# Side-chain changes in a minibinder against an Immunity protein 63 domain

The target was an Immunity protein 63 domain-containing protein, possibly represented here by a single domain.

Target sequence: MSKETAFEAVSRLYQEFMKLPFPPRLAGADRAGFDLVMLDSDTAAWVFIWIKNGGELEAQGRSGLLRCLARLDRVIPALSEADDPEYWHRLHEMARLVADS

Starting binder, 86 residues: MSEEKREELRELLRELVKEYAPEAPEEEKEEAVEEILAYITKLFEEKPNITLDEFIKALYEFLKELTIDFGQNLPNFTALVAVVLF

In silico complex, binder last:
């Protein structure tokens, strides 16, 4: 059985993540100074652009993704259990896989 | 925005509205597609160098004002629209 590529892993995780509804209690919320809807949307968009490009981001896109990762690094420790931290861990994992690729 | 890209976007919007606001009346879905397309066209005319972050913010705020309700799907809808354009 062949090992799953980074492209295959991110694509699978992205399809699973996009089926999850945004946590409704977090609409309009900030954590660690960042709007959570915006962070979610920005991060997911860069991940999908990477997928659309066949597993690549140009330098501007890679910089944007790294900025999102830095924000997630600050946001996730500021989440409580009521903030659905698993949602944010999944988003973070996808973005990290793209950045490490 | 080129006419070809505008038509591609319209087709994408039809699919995404069907997927992410399935309970909406068909008339609301059709109206939403044209309203969103017109707004996106206006954004790029007013700010041709708009960044992804600026686009997502503007689109999200516009979508909140529409009659059609995307509910918890709004961030996913917004992100997928942005991908076609960036």
């Amino acid at each position: 059985m062949s090992k799953e590529t980074a492209f295959e892993a991110v694509s699978r995780l992205y399809q699973e993540f996009m089926k999850l509804p945004f946590p409704p209690r977090l609409a309009g919320a900030d954590r660690a100074g960042f709007d959570l809807v915006m962070l979610d949307s920005d991060t997911a968009a860069w991940v999908f652009i990477w997928i659309k490009n066949g597993g690549e981001l140009e330098a501007q896109g890679r910089s944007g993704l790294l900025r999102c990762l830095a924000r997630l690094d600050r946001v996730i420790p500021a989440l409580s259990e009521a903030d659905d931290p698993e949602y944010w861990h999944r988003l973070h994992e996808m973005a990290r896989l793209v950045a490490d690729s | 925005m080129s006419e070809e890209k505008r038509e591609e976007l319209r087709e994408l919007l039809r699919e995404l509205v069907k997927e992410y606001a399935p309970e909406a009346p068909e008339e609301e879905k059709e109206e939403a597609v044209e309203e969103i397309l017109a707004y996106i066209t206006k954004l790029f005319e007013e700010k041709p160098n708009i960044t992804l972050d600026e686009f997502i913010k503007a689109l999200y705020e516009f979508l909140k004002e529409l009659t059609i309700d995307f509910g918890q799907n709004l961030p996913n809808f917004t992100a997928l629209v942005a991908v076609v354009l960036f």

The target's site was mostly helical, with a loop carrying L20, P21 and F22. It combined hydrophobic residues, including M18, V37, M38, A45, W46, F48 and I49, with charged ones such as D42, K52 and R67. The binder met it with helix 3, helix 4 and the loop between them.

All structures and outcomes were computed rather than measured, with effects on binding judged from predicted interfaces. Each mutant was made from, and compared with, the best design so far, called the incumbent. Every change was in the binder.

## 1. Y60W and F86I

My read on Y60W with F86I was a predicted loss in affinity. Binder Y60, in helix 3, had rested against target V37 and M38, while the binder's terminal F86 only grazed target I49 and K52. The mutant could not be placed reliably, and neither change could be blamed alone.

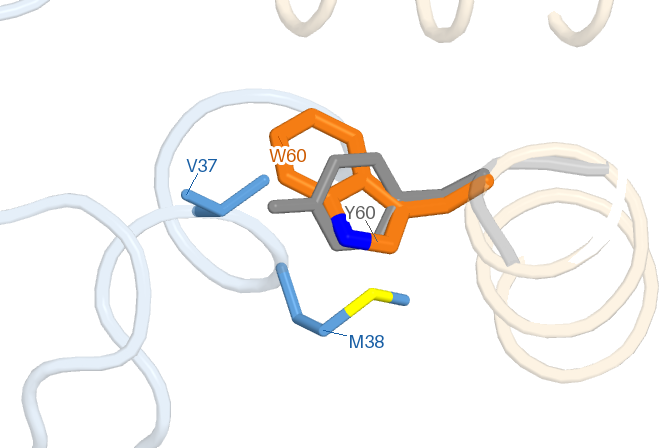
Y60W laid onto the earlier design's pose, with the old side chain gray, the new one orange, and target V37 and M38 blue. In every panel, a dashed line is a polar contact in that particular model; the description keeps to bonds found in a majority of the models.

## 2. N76W

The short version for N76W was weaker predicted binding. In helix 4, the asparagine had touched target M18 and hydrogen-bonded to its backbone. Tryptophan may have been too bulky there, although the mutant's position was too uncertain to tell.

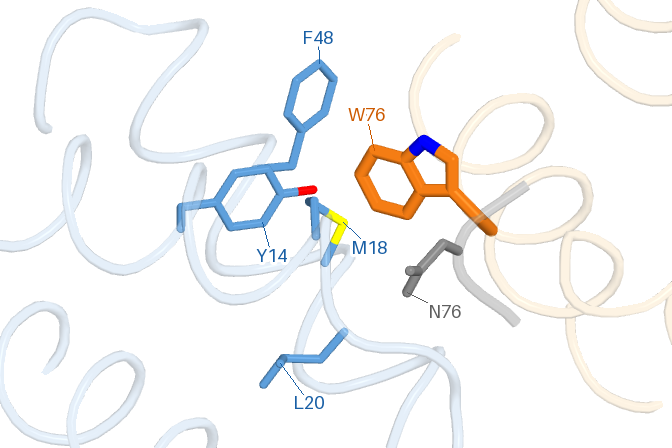
N76W with target Y14, M18, L20 and F48.

## 3. P75Y

Relative to the incumbent, P75Y was predicted to bind worse. The proline, early in helix 4, had nestled against target F22 and V37. No dependable arrangement emerged with tyrosine, perhaps because its large ring lacked room.

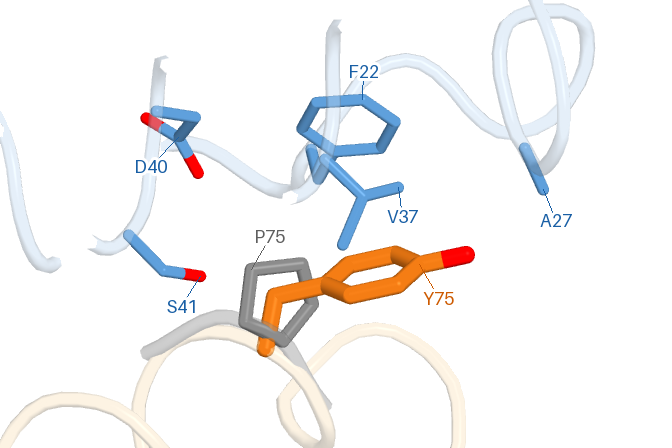
P75Y with target F22, V37, D40 and S41.

## 4. V83A

With V83A, computed affinity improved greatly. The valine in helix 4 had contacted target F48, I49 and K52. Alanine lay against target A45 and F48, keeping the backbone hydrogen bond to target K52.

The smaller side chain may have let the helix settle closer: new hydrogen bonds joined binder N76 to the target L20 backbone, and the binder V84 backbone to target K52. Binder I56 lost contact with target M38, and binder Q72 lost a hydrogen bond to target F22. This mutant became the incumbent.

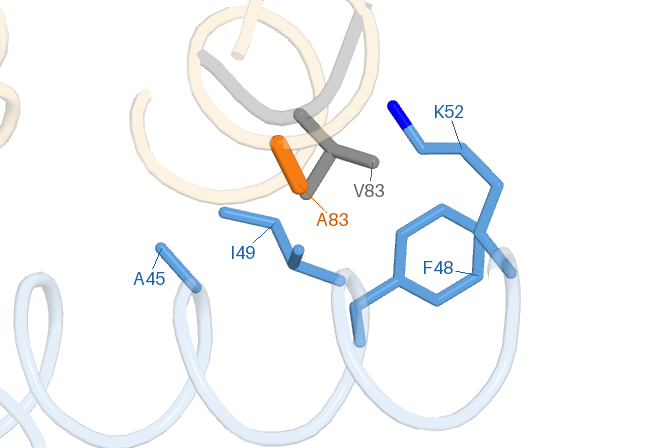
V83A with target A45, F48, I49 and K52.

## 5. N76W

My read on N76W, now alongside binder A83, was a large loss in predicted affinity. Asparagine had hydrogen-bonded to the target backbone at M18 and L20. Tryptophan kept only the L20 bond while pressing against target Y14, F17, M18 and A44. Binder A79 and L80 lost contact with target A45 and M18, respectively, suggesting that the ring displaced its own helix.

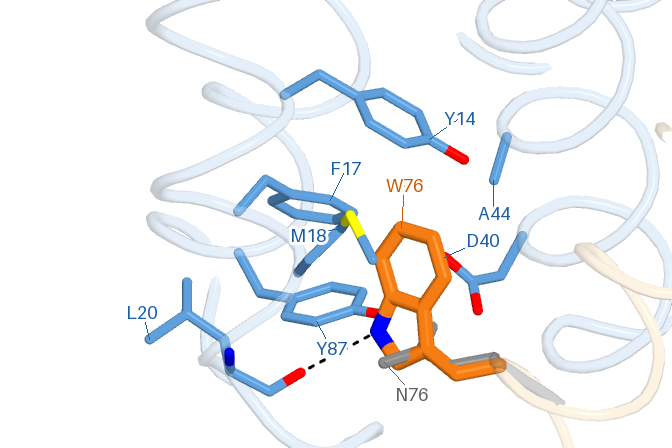
N76W with target Y14, F17, M18, L20 and A44.

## 6. D53E

The short version for D53E was better expected binding. In the incumbent, this helix 3 aspartate scarcely reached target D42 and R67. Glutamate, one methylene longer, formed a salt bridge with R67 and packed against D42. That reach apparently outweighed both the nearby like charge and binder I56's lost contact with target D42. The change was carried forward.

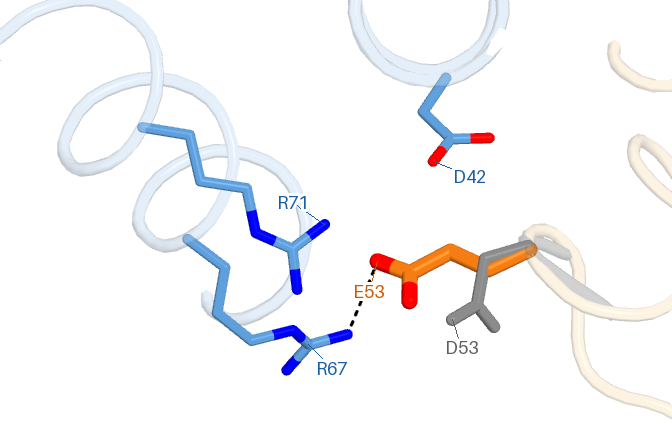
D53E with target D42, R67 and R71.

## 7. A83L

Relative to the incumbent, A83L was predicted to bind far worse. Alanine had fitted against target A45 and F48, whereas leucine yielded no trustworthy complex. The space probably could not hold a larger side chain.

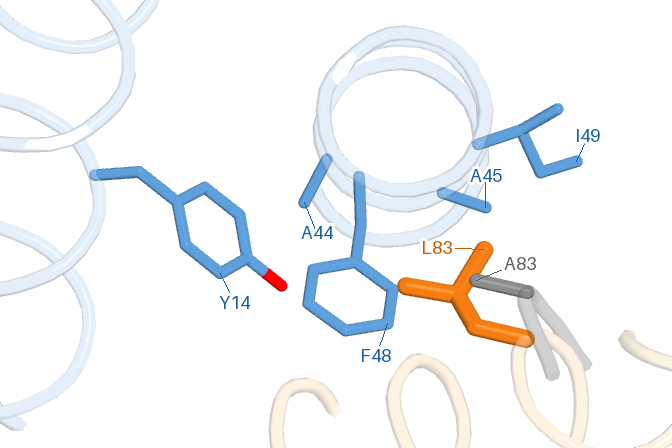
A83L with target A44, A45, F48 and I49.

## 8. L52K and N76V

With L52K and N76V, modelled affinity worsened sharply. Binder L52, in helix 3, had covered target A45, W46 and I49, a hydrophobic patch ill suited to lysine. Valine, meanwhile, had no polar group to replace binder N76's hydrogen bonds. Either change could have contributed, and the mutant's placement was unresolved.

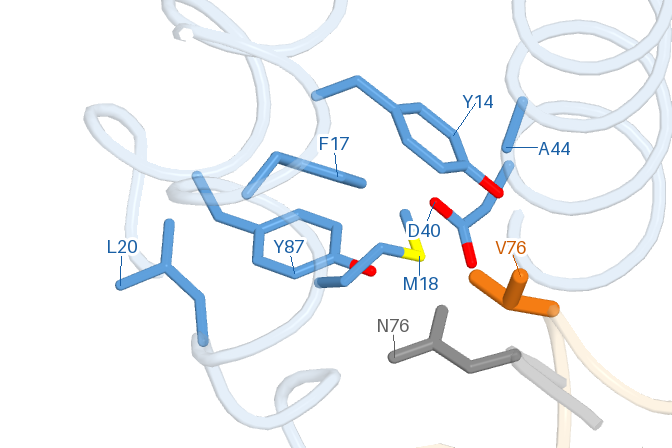
N76V with target Y14, F17, M18 and L20.

## 9. V84F

My read on V84F was no real difference in predicted affinity. Both residues hydrogen-bonded to target K52 through the helix 4 backbone, which may explain why the side chain mattered little. Elsewhere, binder E53 gained a salt bridge with target R71, while binder L52 lost target I49. The incumbent stayed.

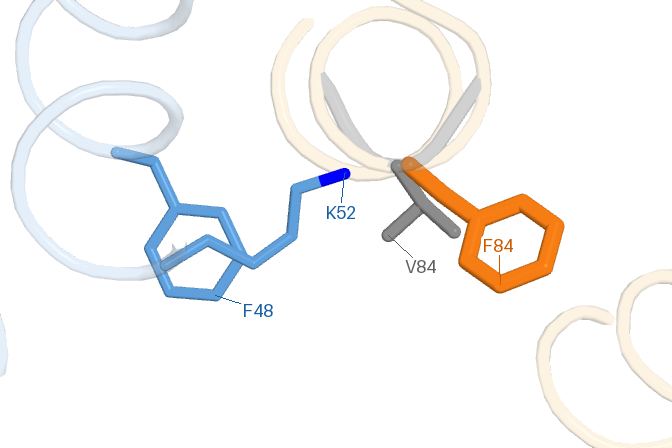
V84F with target F48 and K52.

## 10. E53K

The short version for E53K was much weaker computed binding. Reversing the charge removed the salt bridge with target R67 and put lysine near the positive target R71, a plausible source of repulsion. Binder L52 and A79 also lost contact with target I49 and A45, respectively.

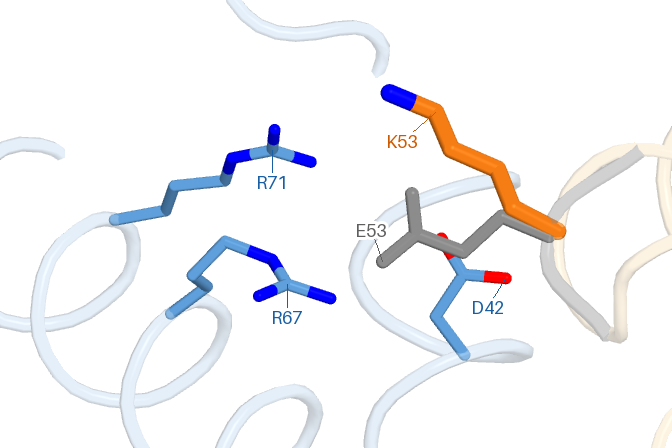
E53K with target D42, R67 and R71.

## 11. E53K and F86Q

Relative to the incumbent, E53K with F86Q was expected to bind far worse. Lysine again gave up target R67, this time forming a salt bridge with target D40 and contacting target S41. Glutamine made no lasting contact where phenylalanine had brushed the target. E53K alone had already caused a large drop, and its new partners apparently did not compensate.

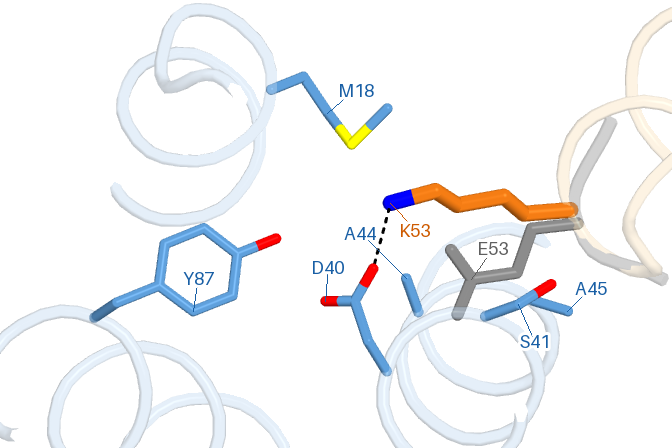
E53K with target D40 and S41, the old binder laid onto the new pose.

## 12. Y60W

With Y60W alone, predicted affinity worsened. Tryptophan lay against target V37 and M38 just as tyrosine had, so the contacts did not explain the loss.

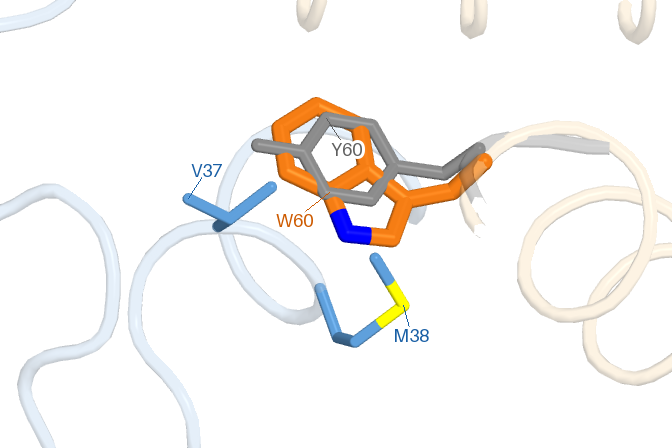
Y60W with target V37 and M38.

## 13. Q72E and P75V

My read on Q72E with P75V was a gain in modelled affinity. In the binder's loop, glutamate still touched target P21 and P24 but lost the backbone-to-backbone hydrogen bond with target F22. Valine retained proline's contacts with target F22 and V37 but lost a backbone hydrogen bond to target S41. These contacts did not account for the gain, and neither change was tested alone. Both entered the incumbent.

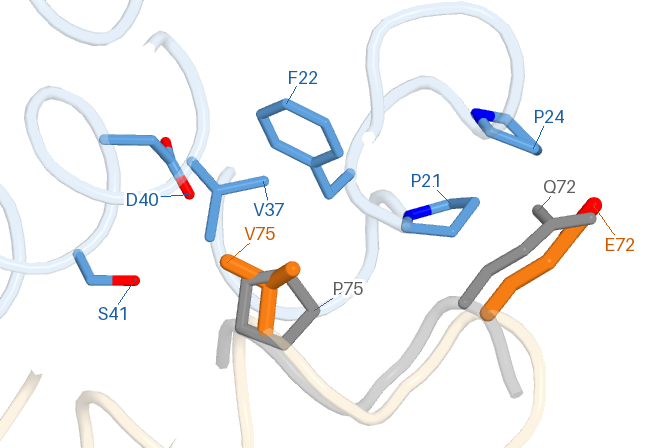
Q72E and P75V with target P21, F22, P24 and V37.

## 14. L52V

The short version for L52V was far poorer predicted binding. Leucine had spanned target A45, W46 and I49, while valine reached only W46. It was probably too short for this patch, and binder V75's new contacts with target D40 and S41 did not make up the difference.

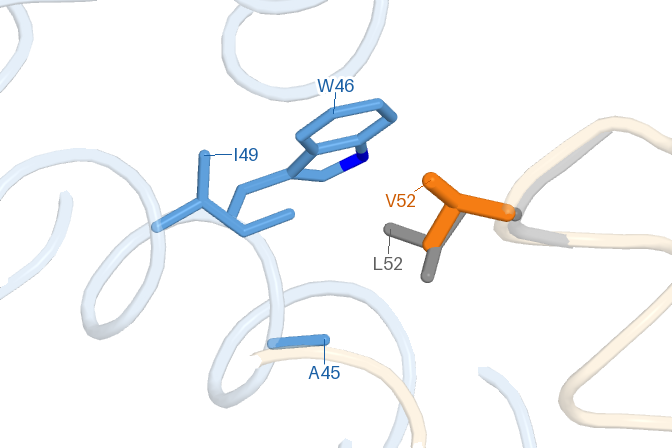
L52V with target A45, W46 and I49.

## 15. A83T

Relative to the incumbent, A83T was computed to bind far worse. Threonine kept alanine's contacts and added target I49, which the similarly branched valine had also touched. However, binder L80 lost target F48, and binder V84 lost its hydrogen bond to target K52. Even modest extra bulk seemed to unseat helix 4.

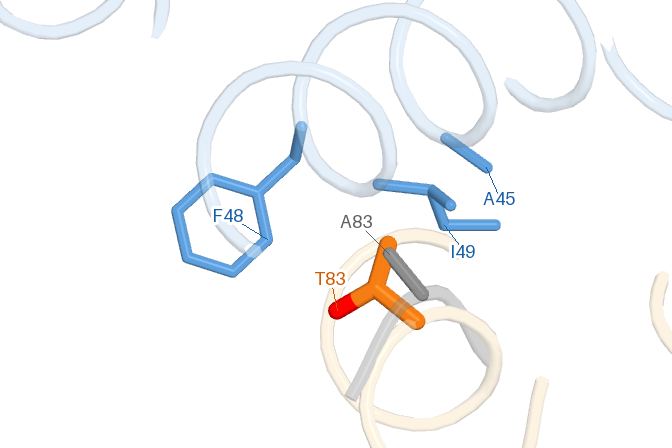
A83T with target A45, F48 and I49.

## 16. L52W and K57M

With L52W and K57M, expected affinity fell steeply. In helix 3, leucine had contacted target A45, W46 and I49, and lysine had leaned on target M38. The mutant had no convincing docked arrangement. Crowding by tryptophan was plausible but could not be separated from any effect of methionine.

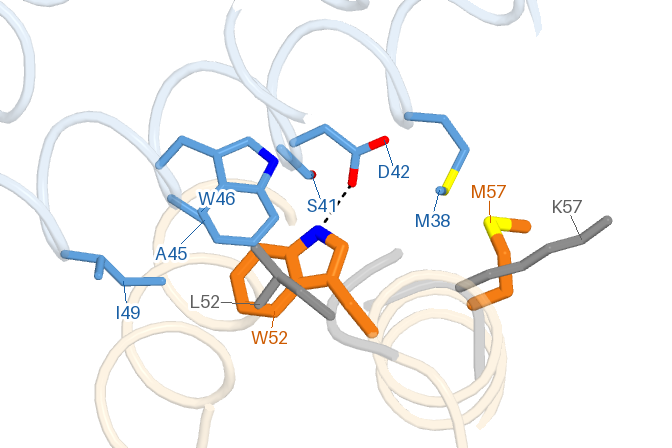
L52W and K57M with target M38, A45, W46 and I49.

## 17. V75I

My read on V75I was a large predicted loss in affinity. Both side chains touched target F22 and V37, so the contacts offered no explanation. A tight size limit would be consistent with this result and with P75Y.

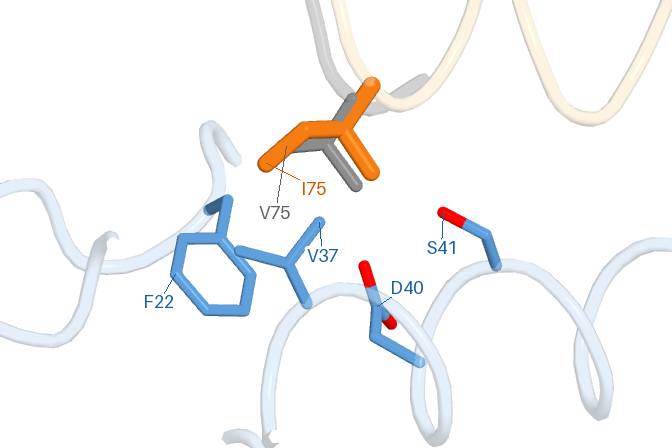
V75I with target F22, V37, D40 and S41.

## 18. N76R

The short version for N76R was worse modelled binding. Arginine kept the hydrogen bond to the target L20 backbone and added a salt bridge with target D40 and a hydrogen bond to target Y87. Like tryptophan, however, it lost the bond to the target M18 backbone. Asparagine's compact fit may have mattered more than additional partners.

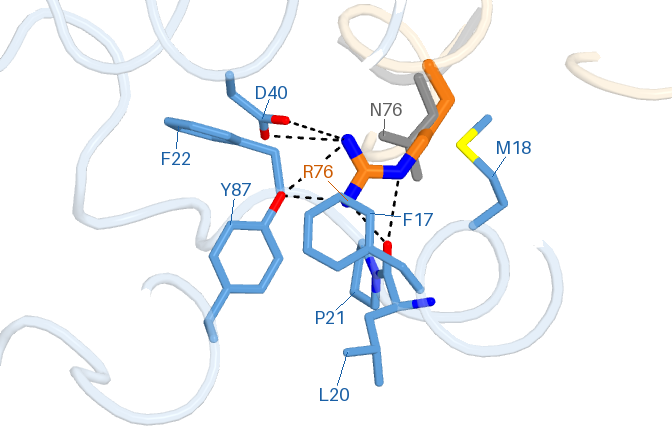
N76R with target M18, L20, D40 and Y87.

## What this target wants from a binder

The best design carried D53E, Q72E, P75V and V83A, and was predicted to bind far better than the start, with a confidently modelled interface.

Final sequence: MSEEKREELRELLRELVKEYAPEAPEEEKEEAVEEILAYITKLFEEKPNITLEEFIKALYEFLKELTIDFGENLVNFTALVAAVLF

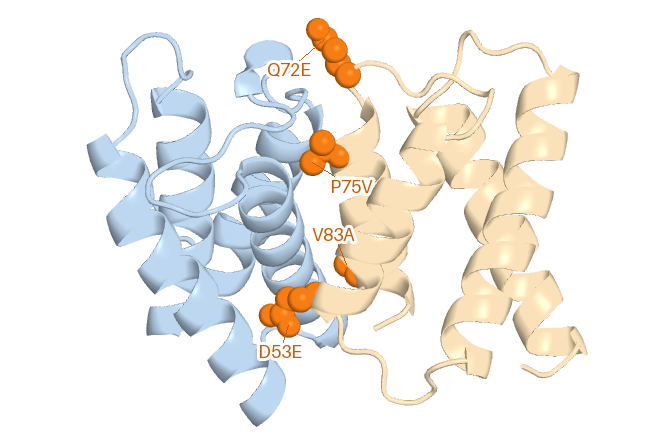
The whole final complex, with the target pale blue, the binder pale orange and side chains differing from the start as orange spheres.

On binder helix 3, the predictions favored leucine at 52 to span target A45, W46 and I49, glutamate at 53 to reach target R67, and tyrosine over tryptophan at 60, against target V37 and M38.

On binder helix 4, they favored compact side chains: asparagine at 76 to hydrogen-bond with the target backbone at M18 and L20, and alanine at 83 against target A45 and F48. Binder E72 and V75, lying around target P21, F22 and P24, were favored as a pair. Binder position 84 accepted valine or phenylalanine.

The predictions disfavored a shortened side chain at binder position 52, a positive charge at 53, and extra bulk at 75, 76 or 83, even when the larger residue made new contacts.